The target was a rhodanese-related sulfurtransferase from Actinomycetes: MTTTTSTTPSTSSTDFDTTATEPSAPTVPLVPPAIAGAAVAGGALLVDVRSAGYREKHGELPQAVVVDKPTAAEVVPTLAATDAPVVVICGSEAGSTPVVEALAAIGYTALVHVAGGYPAWKAAGLPTTPGTEDSTDTRAEGAA

The starting binder was a nanobody, numbered here sequentially along its chain: EVQLVESGGGLVQAGGSLRLSCVASGIGASVNVMAWYRQPPGNERDWVATIILGVPEYADSVKGRFTVSRDNAKNTLYLQMNSLEPEDTATYYCWDYYYDIWGQGTLVTVSS

A model of the two together, with the target as the first chain:
Amino acid sequence: MTTTTSTTPSTSSTDFDTTATEPSAPTVPLVPPAIAGAAVAGGALLVDVRSAGYREKHGELPQAVVVDKPTAAEVVPTLAATDAPVVVICGSEAGSTPVVEALAAIGYTALVHVAGGYPAWKAAGLPTTPGTEDSTDTRAEGAA
Amino acid sequence: EVQLVESGGGLVQAGGSLRLSCVASGIGASVNVMAWYRQPPGNERDWVATIILGVPEYADSVKGRFTVSRDNAKNTLYLQMNSLEPEDTATYYCWDYYYDIWGQGTLVTVSS
């Protein structure tokens, strides 16, 4: 648990030194799907790092650019400048975490990823296209 | 390394307006993922507003009266507070989600 955003404000008696004393390693925010979706609708790049098999089964993101996890730090700079807003989504937070860490390390400063991943995005009613699990004829092929 | 400095607090009559500023400085500083919180005297810190990649959200108690905005060129986050009420009296803090750092706070006192 490294999200220590608890209620520790800077004390007013040490204003000049408190925030500059220790290195603050950046932590890329997990944001609710509603916030991520609004940012994407406003022009943020949505980067989908889910595997092809996951997308086939669970559905596509029509507004996303698909980028393989291992190459994200090479590909994303060809799509957006480091000061551009970027939203990363995977099937889980654990899946998107290494991607956003790699992007932050190369200078992305307007970078977030989606709390609860694609399942939460889909549950929030945001745009998706159906996967094989969503057909009217949902079969054991997707159930295994 | 990143520092946040709030300003613009002061004494204002009920019904009045104030604009708070939060300047982010240092290597890697930005105002893309930020929030405003406030701590009324003798009370816990309360969330006021968040702006994430240009998308604002507000606590119910301030919707319609407060507006969060930013100037990326100046690395400055703003909180415009209109129709102020005595219950808005608090020390206001900005918070950088990305670096998990707080400013020192700026006091707003709303007199009736």
């Amino acid at each position: 648990m490294t999200t220590t955003t608890s209620t520790t404000p800077s004390t007013s008696s040490t204003d000049f030194d408190t925030t500059a004393t220790e290195p603050s390693a950046p932590t890329v925010p997990l944001v609710p799907p509603a916030i991520a979706g609004a940012a994407v609708a406003g022009g943020a790049l949505l980067v989908d790092v889910r595997s092809a098999g996951y997308r086939e089964k669970h559905g596509e993101l029509p507004q996303a650019v698909v980028v393989d996890k291992p190459t994200a730090a090479e590909v994303v700079p060809t799509l957006a400048a480091t000061d551009a807003p970027v939203v990363v989504i995977c099937g889980s937070e654990a899946g998107s975490t290494p991607v956003v860490e790699a992007l932050a390390a190369i200078g992305y400063t307007a970078l977030v990823h989606v709390a609860g991943g694609y399942p939460a995005w889909k549950a929030a009613g945001l745009p998706t296209t159906p996967g094989t699990e969503d057909s009217t004829d949902t079969r054991a092929e997707g159930a295994a | 390394e990143v520092q946040l400095v709030e300003s613009g607090g002061g004494l204002v009559q009920a019904g009045g307006s104030l604009r708070l500023s939060c300047v982010a400085s240092g290597i890697g500083a930005s105002v893309n993922v930020m929030a405003w919180y406030r701590q009324p005297p003798g009370n816990e810190r309360d969330w006021v507003a968040t702006i994430i990649l240009g998308v604002p959200e507000y606590a119910d108690s301030v919707k319609g009266r407060f507006t969060v905005s930013r100037d990326n060129a100046k690395n400055t986050l703003y909180l415009q507070m209109n129709s102020l009420e005595p219950e808005d009296t608090a020390t206001y803090y900005c918070w950088d989600y990305y670096y998990d750092i707080w400013g020192q706070g700026t006091l707003v006192t709303v007199s009736s």

Let's begin with the site, which was largely nonpolar. The binder's CDR2 lay against a target helix carrying Ile35, Ala38 and Ala39, and reached nearby Val31, Pro85, Ala110 and Val112. CDR3 followed the target loop through Pro26, Thr27 and Pro29, while CDR1 touched Pro29 and Ala110. Every structure and outcome here was computed rather than measured, and could be mistaken.

## Design 1: L53D

Per the model, L53D probably impaired recognition of the target severely. The binder's Leu53 had nestled among target Ala39, Pro85, Ala110 and Val112; with aspartate, no reliable pose emerged. Burying a charge among those nonpolar groups was presumably costly.

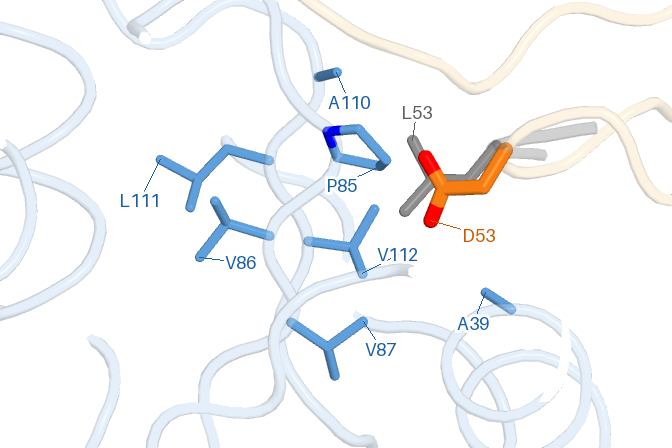
L53D overlaid on the earlier pose near target Ala39, Pro85 and Val112, with the old side chain gray, the new one orange and target residues blue. Here and below, any dashes link polar atoms that lie close in one sampled model; the text goes by what most predictions agree on, which may be fewer bonds.

## Design 2: Y98L

Predicted affinity for the Y98L variant went down. The binder's Tyr98 had rested on target Pro26 and Pro29 and made a backbone-to-backbone hydrogen bond with Thr27. The leucine variant could not be placed confidently, suggesting that hydrophobicity alone was insufficient here.

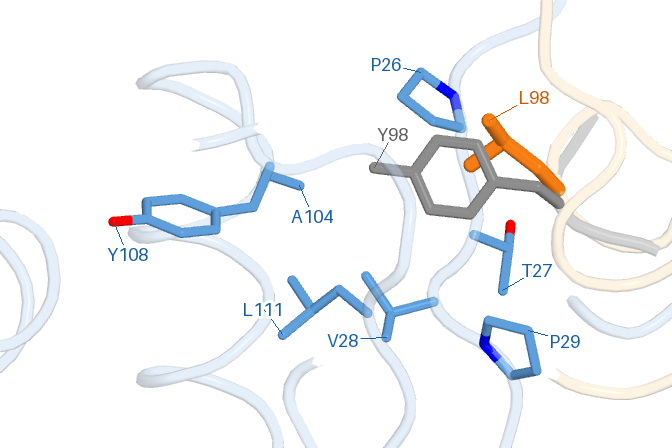
Y98L overlaid on the earlier pose, beside target Pro26, Thr27 and Pro29.

## Design 3: V33W

Against the working design, still the starting nanobody, V33W lost on predicted affinity. The binder's Val33 had touched target Pro29. Tryptophan left the pose uncertain, perhaps because its double ring needed too much room.

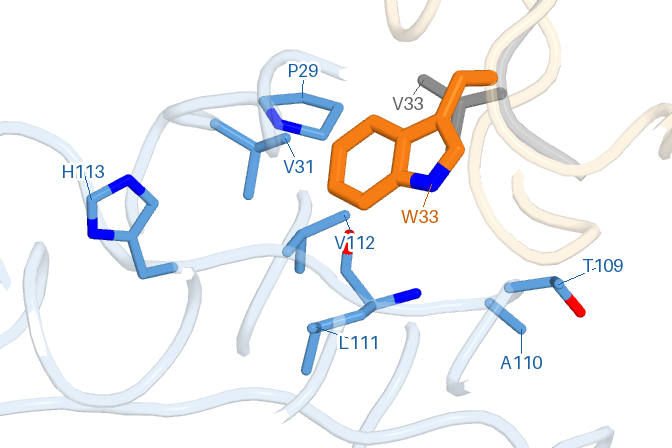
V33W overlaid on the earlier pose, near target Pro29 and Val31.

## Design 4: Y98E and D100P

When Y98E and D100P were applied, predicted binding weakened sharply, and no dependable pose remained. Glutamate replaced the ring lying on the target's prolines, while proline constrained the backbone where the binder's Asp100 had grazed target Thr5. Either could have been responsible.

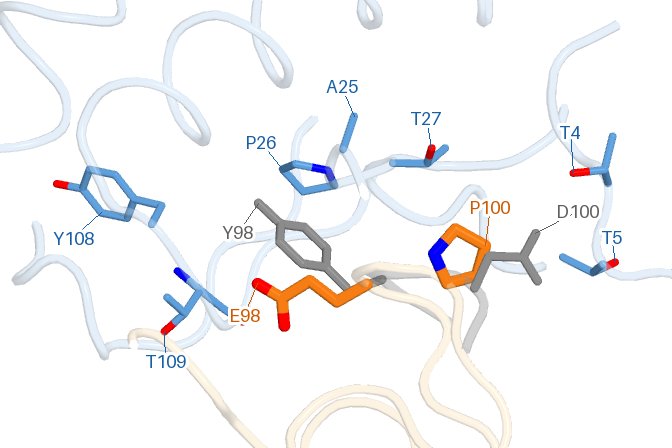
Y98E and D100P overlaid on the earlier pose, near target Thr5, Pro26 and Thr27.

## Design 5: L53Y and Y99L

The pairing of L53Y and Y99L probably impaired recognition badly, according to the model. It put a larger ring into the binder's Leu53 patch and removed the ring that Tyr99 had laid on target Pro26. The complex was unresolved, and the two effects were inseparable.

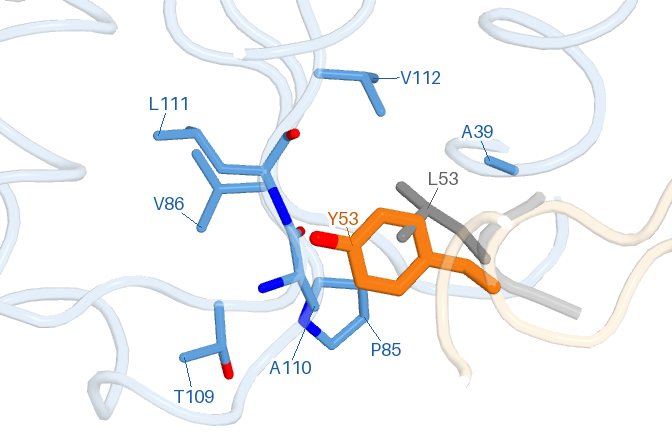
L53Y overlaid on the earlier pose, among target Ala39, Pro85 and Val112.

## Design 6: L53I and Y98I

Predicted affinity for the variant with L53I and Y98I fell steeply, with no trustworthy pose. Both contact positions stayed hydrophobic, but isoleucine branches next to the backbone and may have fitted either one poorly.

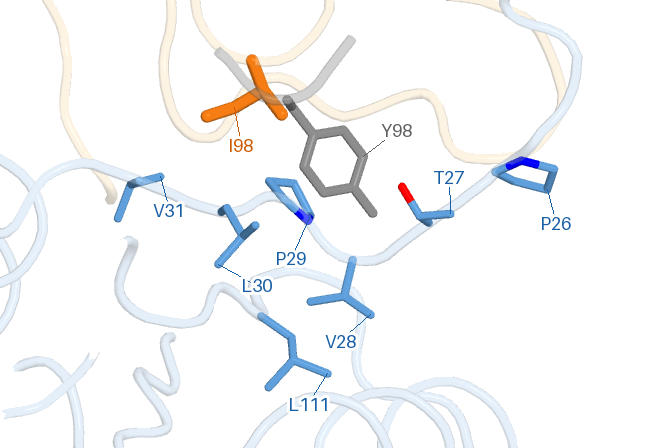
Y98I beside target Pro26, Thr27 and Pro29.

## Design 7: L53F and I101K

Against the working design, the variant with L53F and I101K lost heavily on predicted affinity and found no convincing placement. The binder's Ile101 had made no consistent target contact, so crowding at position 53 was a tempting explanation, though the new lysine could also have mattered.

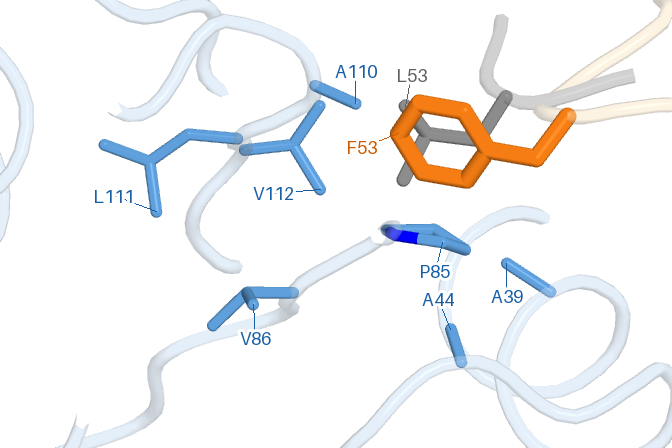
L53F near target Ala39, Pro85 and Val112.

## Design 8: Y98R

With Y98R applied, binding was expected to strengthen greatly, and this became the working design. The pose shifted: the binder's Arg98 kept the backbone hydrogen bond to target Thr27 but gave up tyrosine's packing on Pro26 and Pro29. Those contacts alone did not explain the gain.

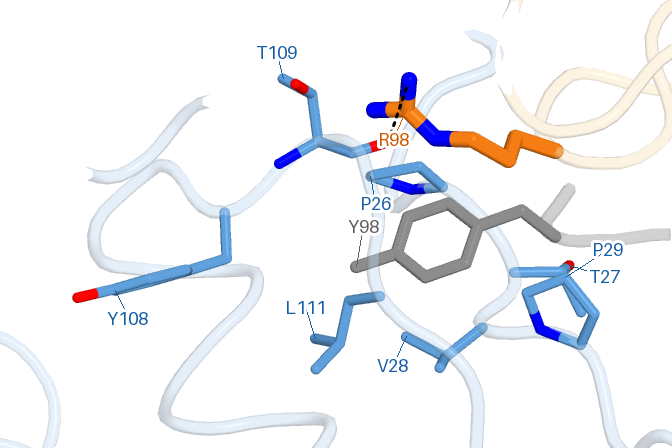
Y98R near target Pro26, Thr27 and Thr109.

## Design 9: S30Q

Per the model, S30Q probably did serious harm to recognition. The binder's Ser30 had only brushed target Thr109, yet glutamine left no credible pose. A longer side chain may have been hard to accommodate there.

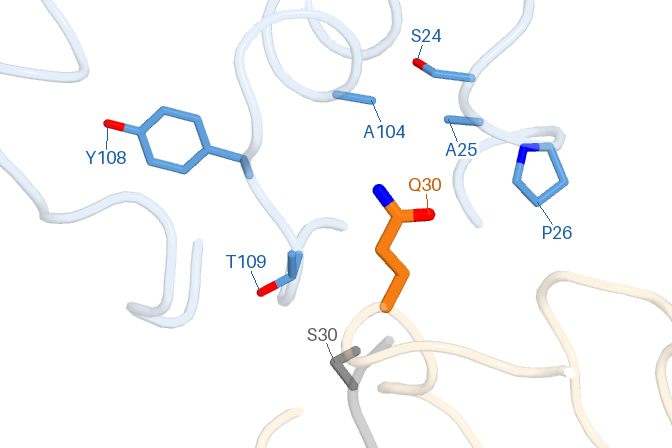
S30Q near target Tyr108 and Thr109.

## Design 10: Y97I and D100E

Predicted affinity for the variant with Y97I and D100E rose substantially, and both substitutions were carried forward. The binder's Ile97 packed against target Pro29, as tyrosine had. Glu100 skimmed target Ser10 and Thr27, where aspartate had skimmed Thr11. The pose moved too, and neither substitution could be credited alone.

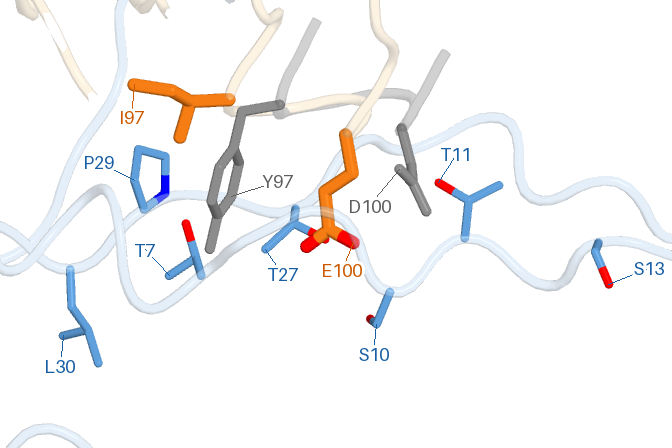
Y97I and D100E near target Ser10, Thr27 and Pro29.

## Design 11: S30E

Against the working design, S30E lost by a wide margin on predicted affinity. Glutamate grazed target Thr109 just as serine had, but the binder's Arg98 lost a hydrogen bond it had by then formed with the Thr109 backbone. Together with glutamine's result, this suggested that length, rather than charge alone, was the difficulty.

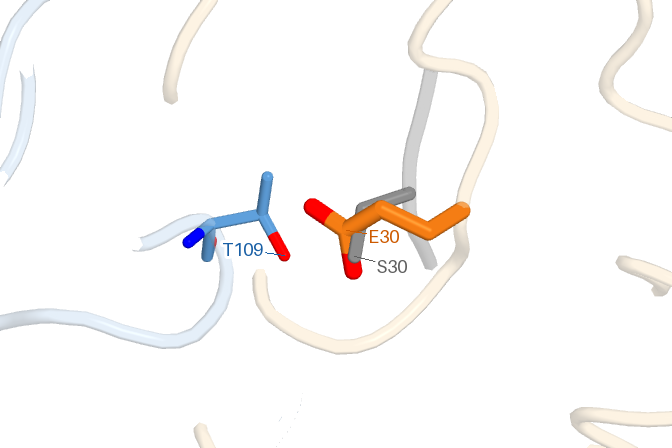
S30E beside target Thr109.

## Design 12: R98Y

When the reversion R98Y was applied, modelled binding weakened. The binder's Arg98 had packed on target Thr109 and bonded to its backbone. In a shifted pose, tyrosine kept the Thr27 bond, bonded to the target's Tyr108 backbone instead, and spread across Pro26 through Pro29 as well as Thr109. Broader contact did not mean a better prediction, and arginine stayed.

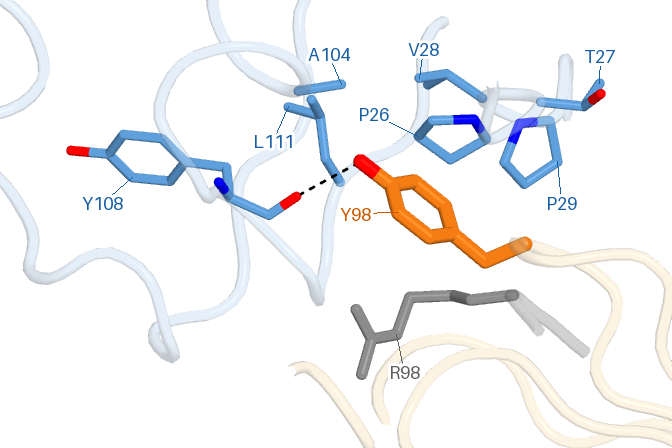
R98Y beside target Pro26, Pro29 and Tyr108.

## Design 13: G28Y

According to the model, G28Y probably enhanced recognition, and it joined the working design. The binder's Gly28 had scarcely reached target Thr109, whereas tyrosine lay against both Gly107 and Thr109. The pose adjusted and the binder's Arg98 lost its Thr109 contacts, so the ring's new packing apparently outweighed that loss.

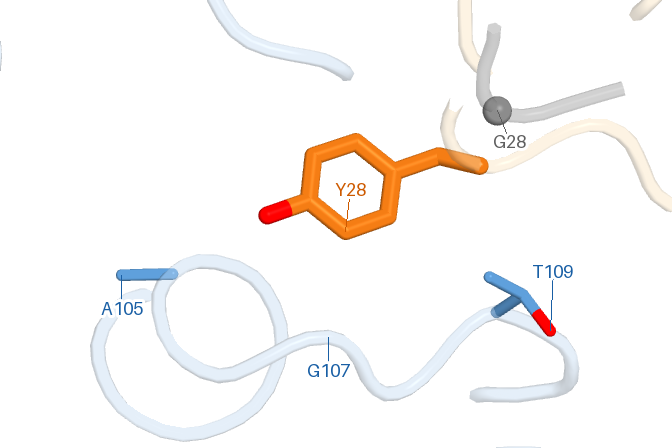
G28Y near target Ala105, Gly107 and Thr109.

## Design 14: Y99H

Predicted affinity for the Y99H variant dropped sharply. The binder's Tyr99 had rested on target Pro26, but histidine held no lasting contact in the altered pose. Aromatic rings pair well with proline, and this smaller, more polar one was probably a poor replacement.

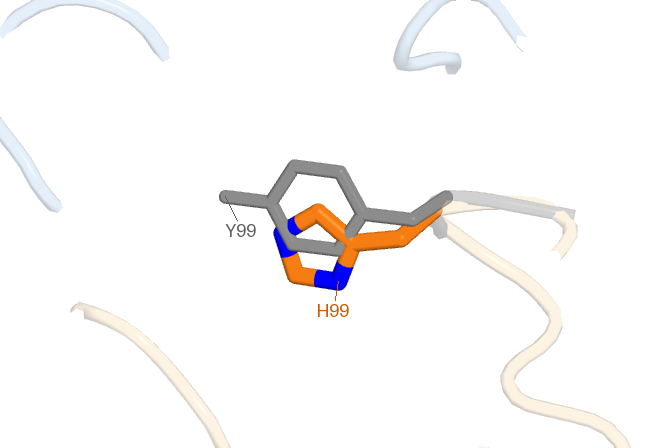
Y99H with the old binder overlaid on the new pose and no target residue near enough to draw.

## Design 15: I97G

Compared with the working design, I97G lost badly on predicted affinity. The binder's Ile97 had pressed against target Pro29, while glycine made only glancing contact with Thr27 and Pro29. Removing the side chain likely cost nonpolar packing and may have loosened CDR3.

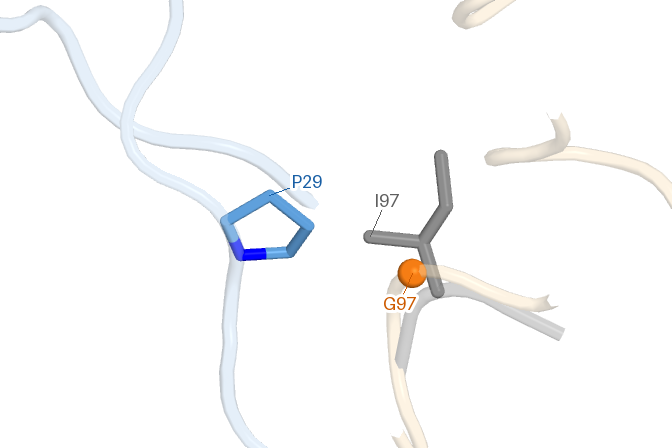
I97G beside target Pro29.

## Design 16: N32E and L53V

With N32E and L53V applied, binding was expected to weaken. The binder's Glu32 still touched target Ala110, and Val53 kept leucine's partners, but neighboring Ile52 lost its packing on target Ile35. The shorter valine may have reseated CDR2, or the new charge may have been unwelcome.

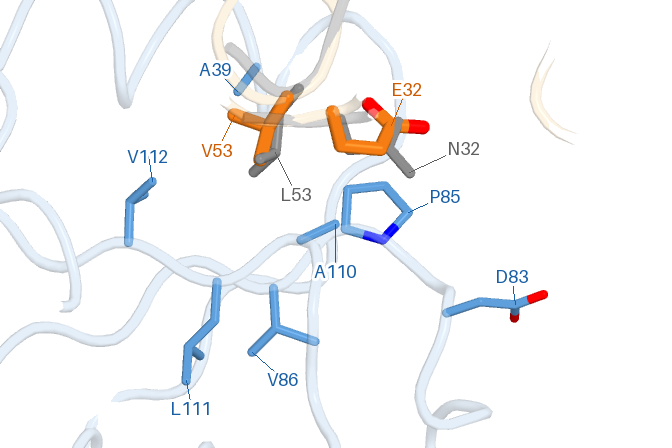
L53V and N32E near target Ala39, Pro85, Ala110 and Val112.

## What the target asked for

The best design overall was design 13, carrying G28Y, Y97I, Y98R and D100E. Its modelled interface was confident, and its predicted binding was far better than at the start.

Its sequence was: EVQLVESGGGLVQAGGSLRLSCVASGIYASVNVMAWYRQPPGNERDWVATIILGVPEYADSVKGRFTVSRDNAKNTLYLQMNSLEPEDTATYYCWDIRYEIWGQGTLVTVSS

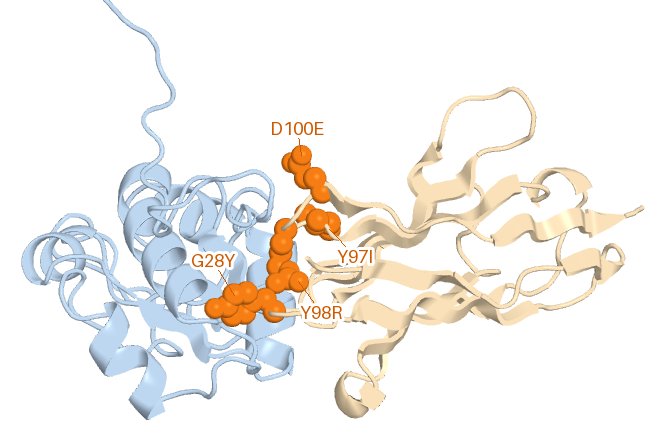
The whole final complex, with the target pale blue, the binder pale orange and side chains that differ from the start as orange spheres.

The predictions favored a nonpolar CDR2, with the binder's Ile52, Leu53 and Val55 covering the target helix and its surroundings. Every design replacing Leu53 fared worse, although only aspartate was tested alone. Along the target's proline-rich loop, they favored a compact Val33 and a hydrophobic Ile97 against Pro29, and Tyr99 against Pro26. At binder position 98, arginine was preferred to tyrosine, with the backbone bond to target Thr27 preserved. In CDR1, they favored tyrosine at 28, against target Gly107 and Thr109, and a small serine at 30. Glu100 came along with Ile97, so its own value remained unknown.

What the predictions advised against, on the binder, was negative charge at 53, great bulk at 33, longer polar side chains at 30, leucine at 98, and stripping away the proline-facing packing at 97 or 99.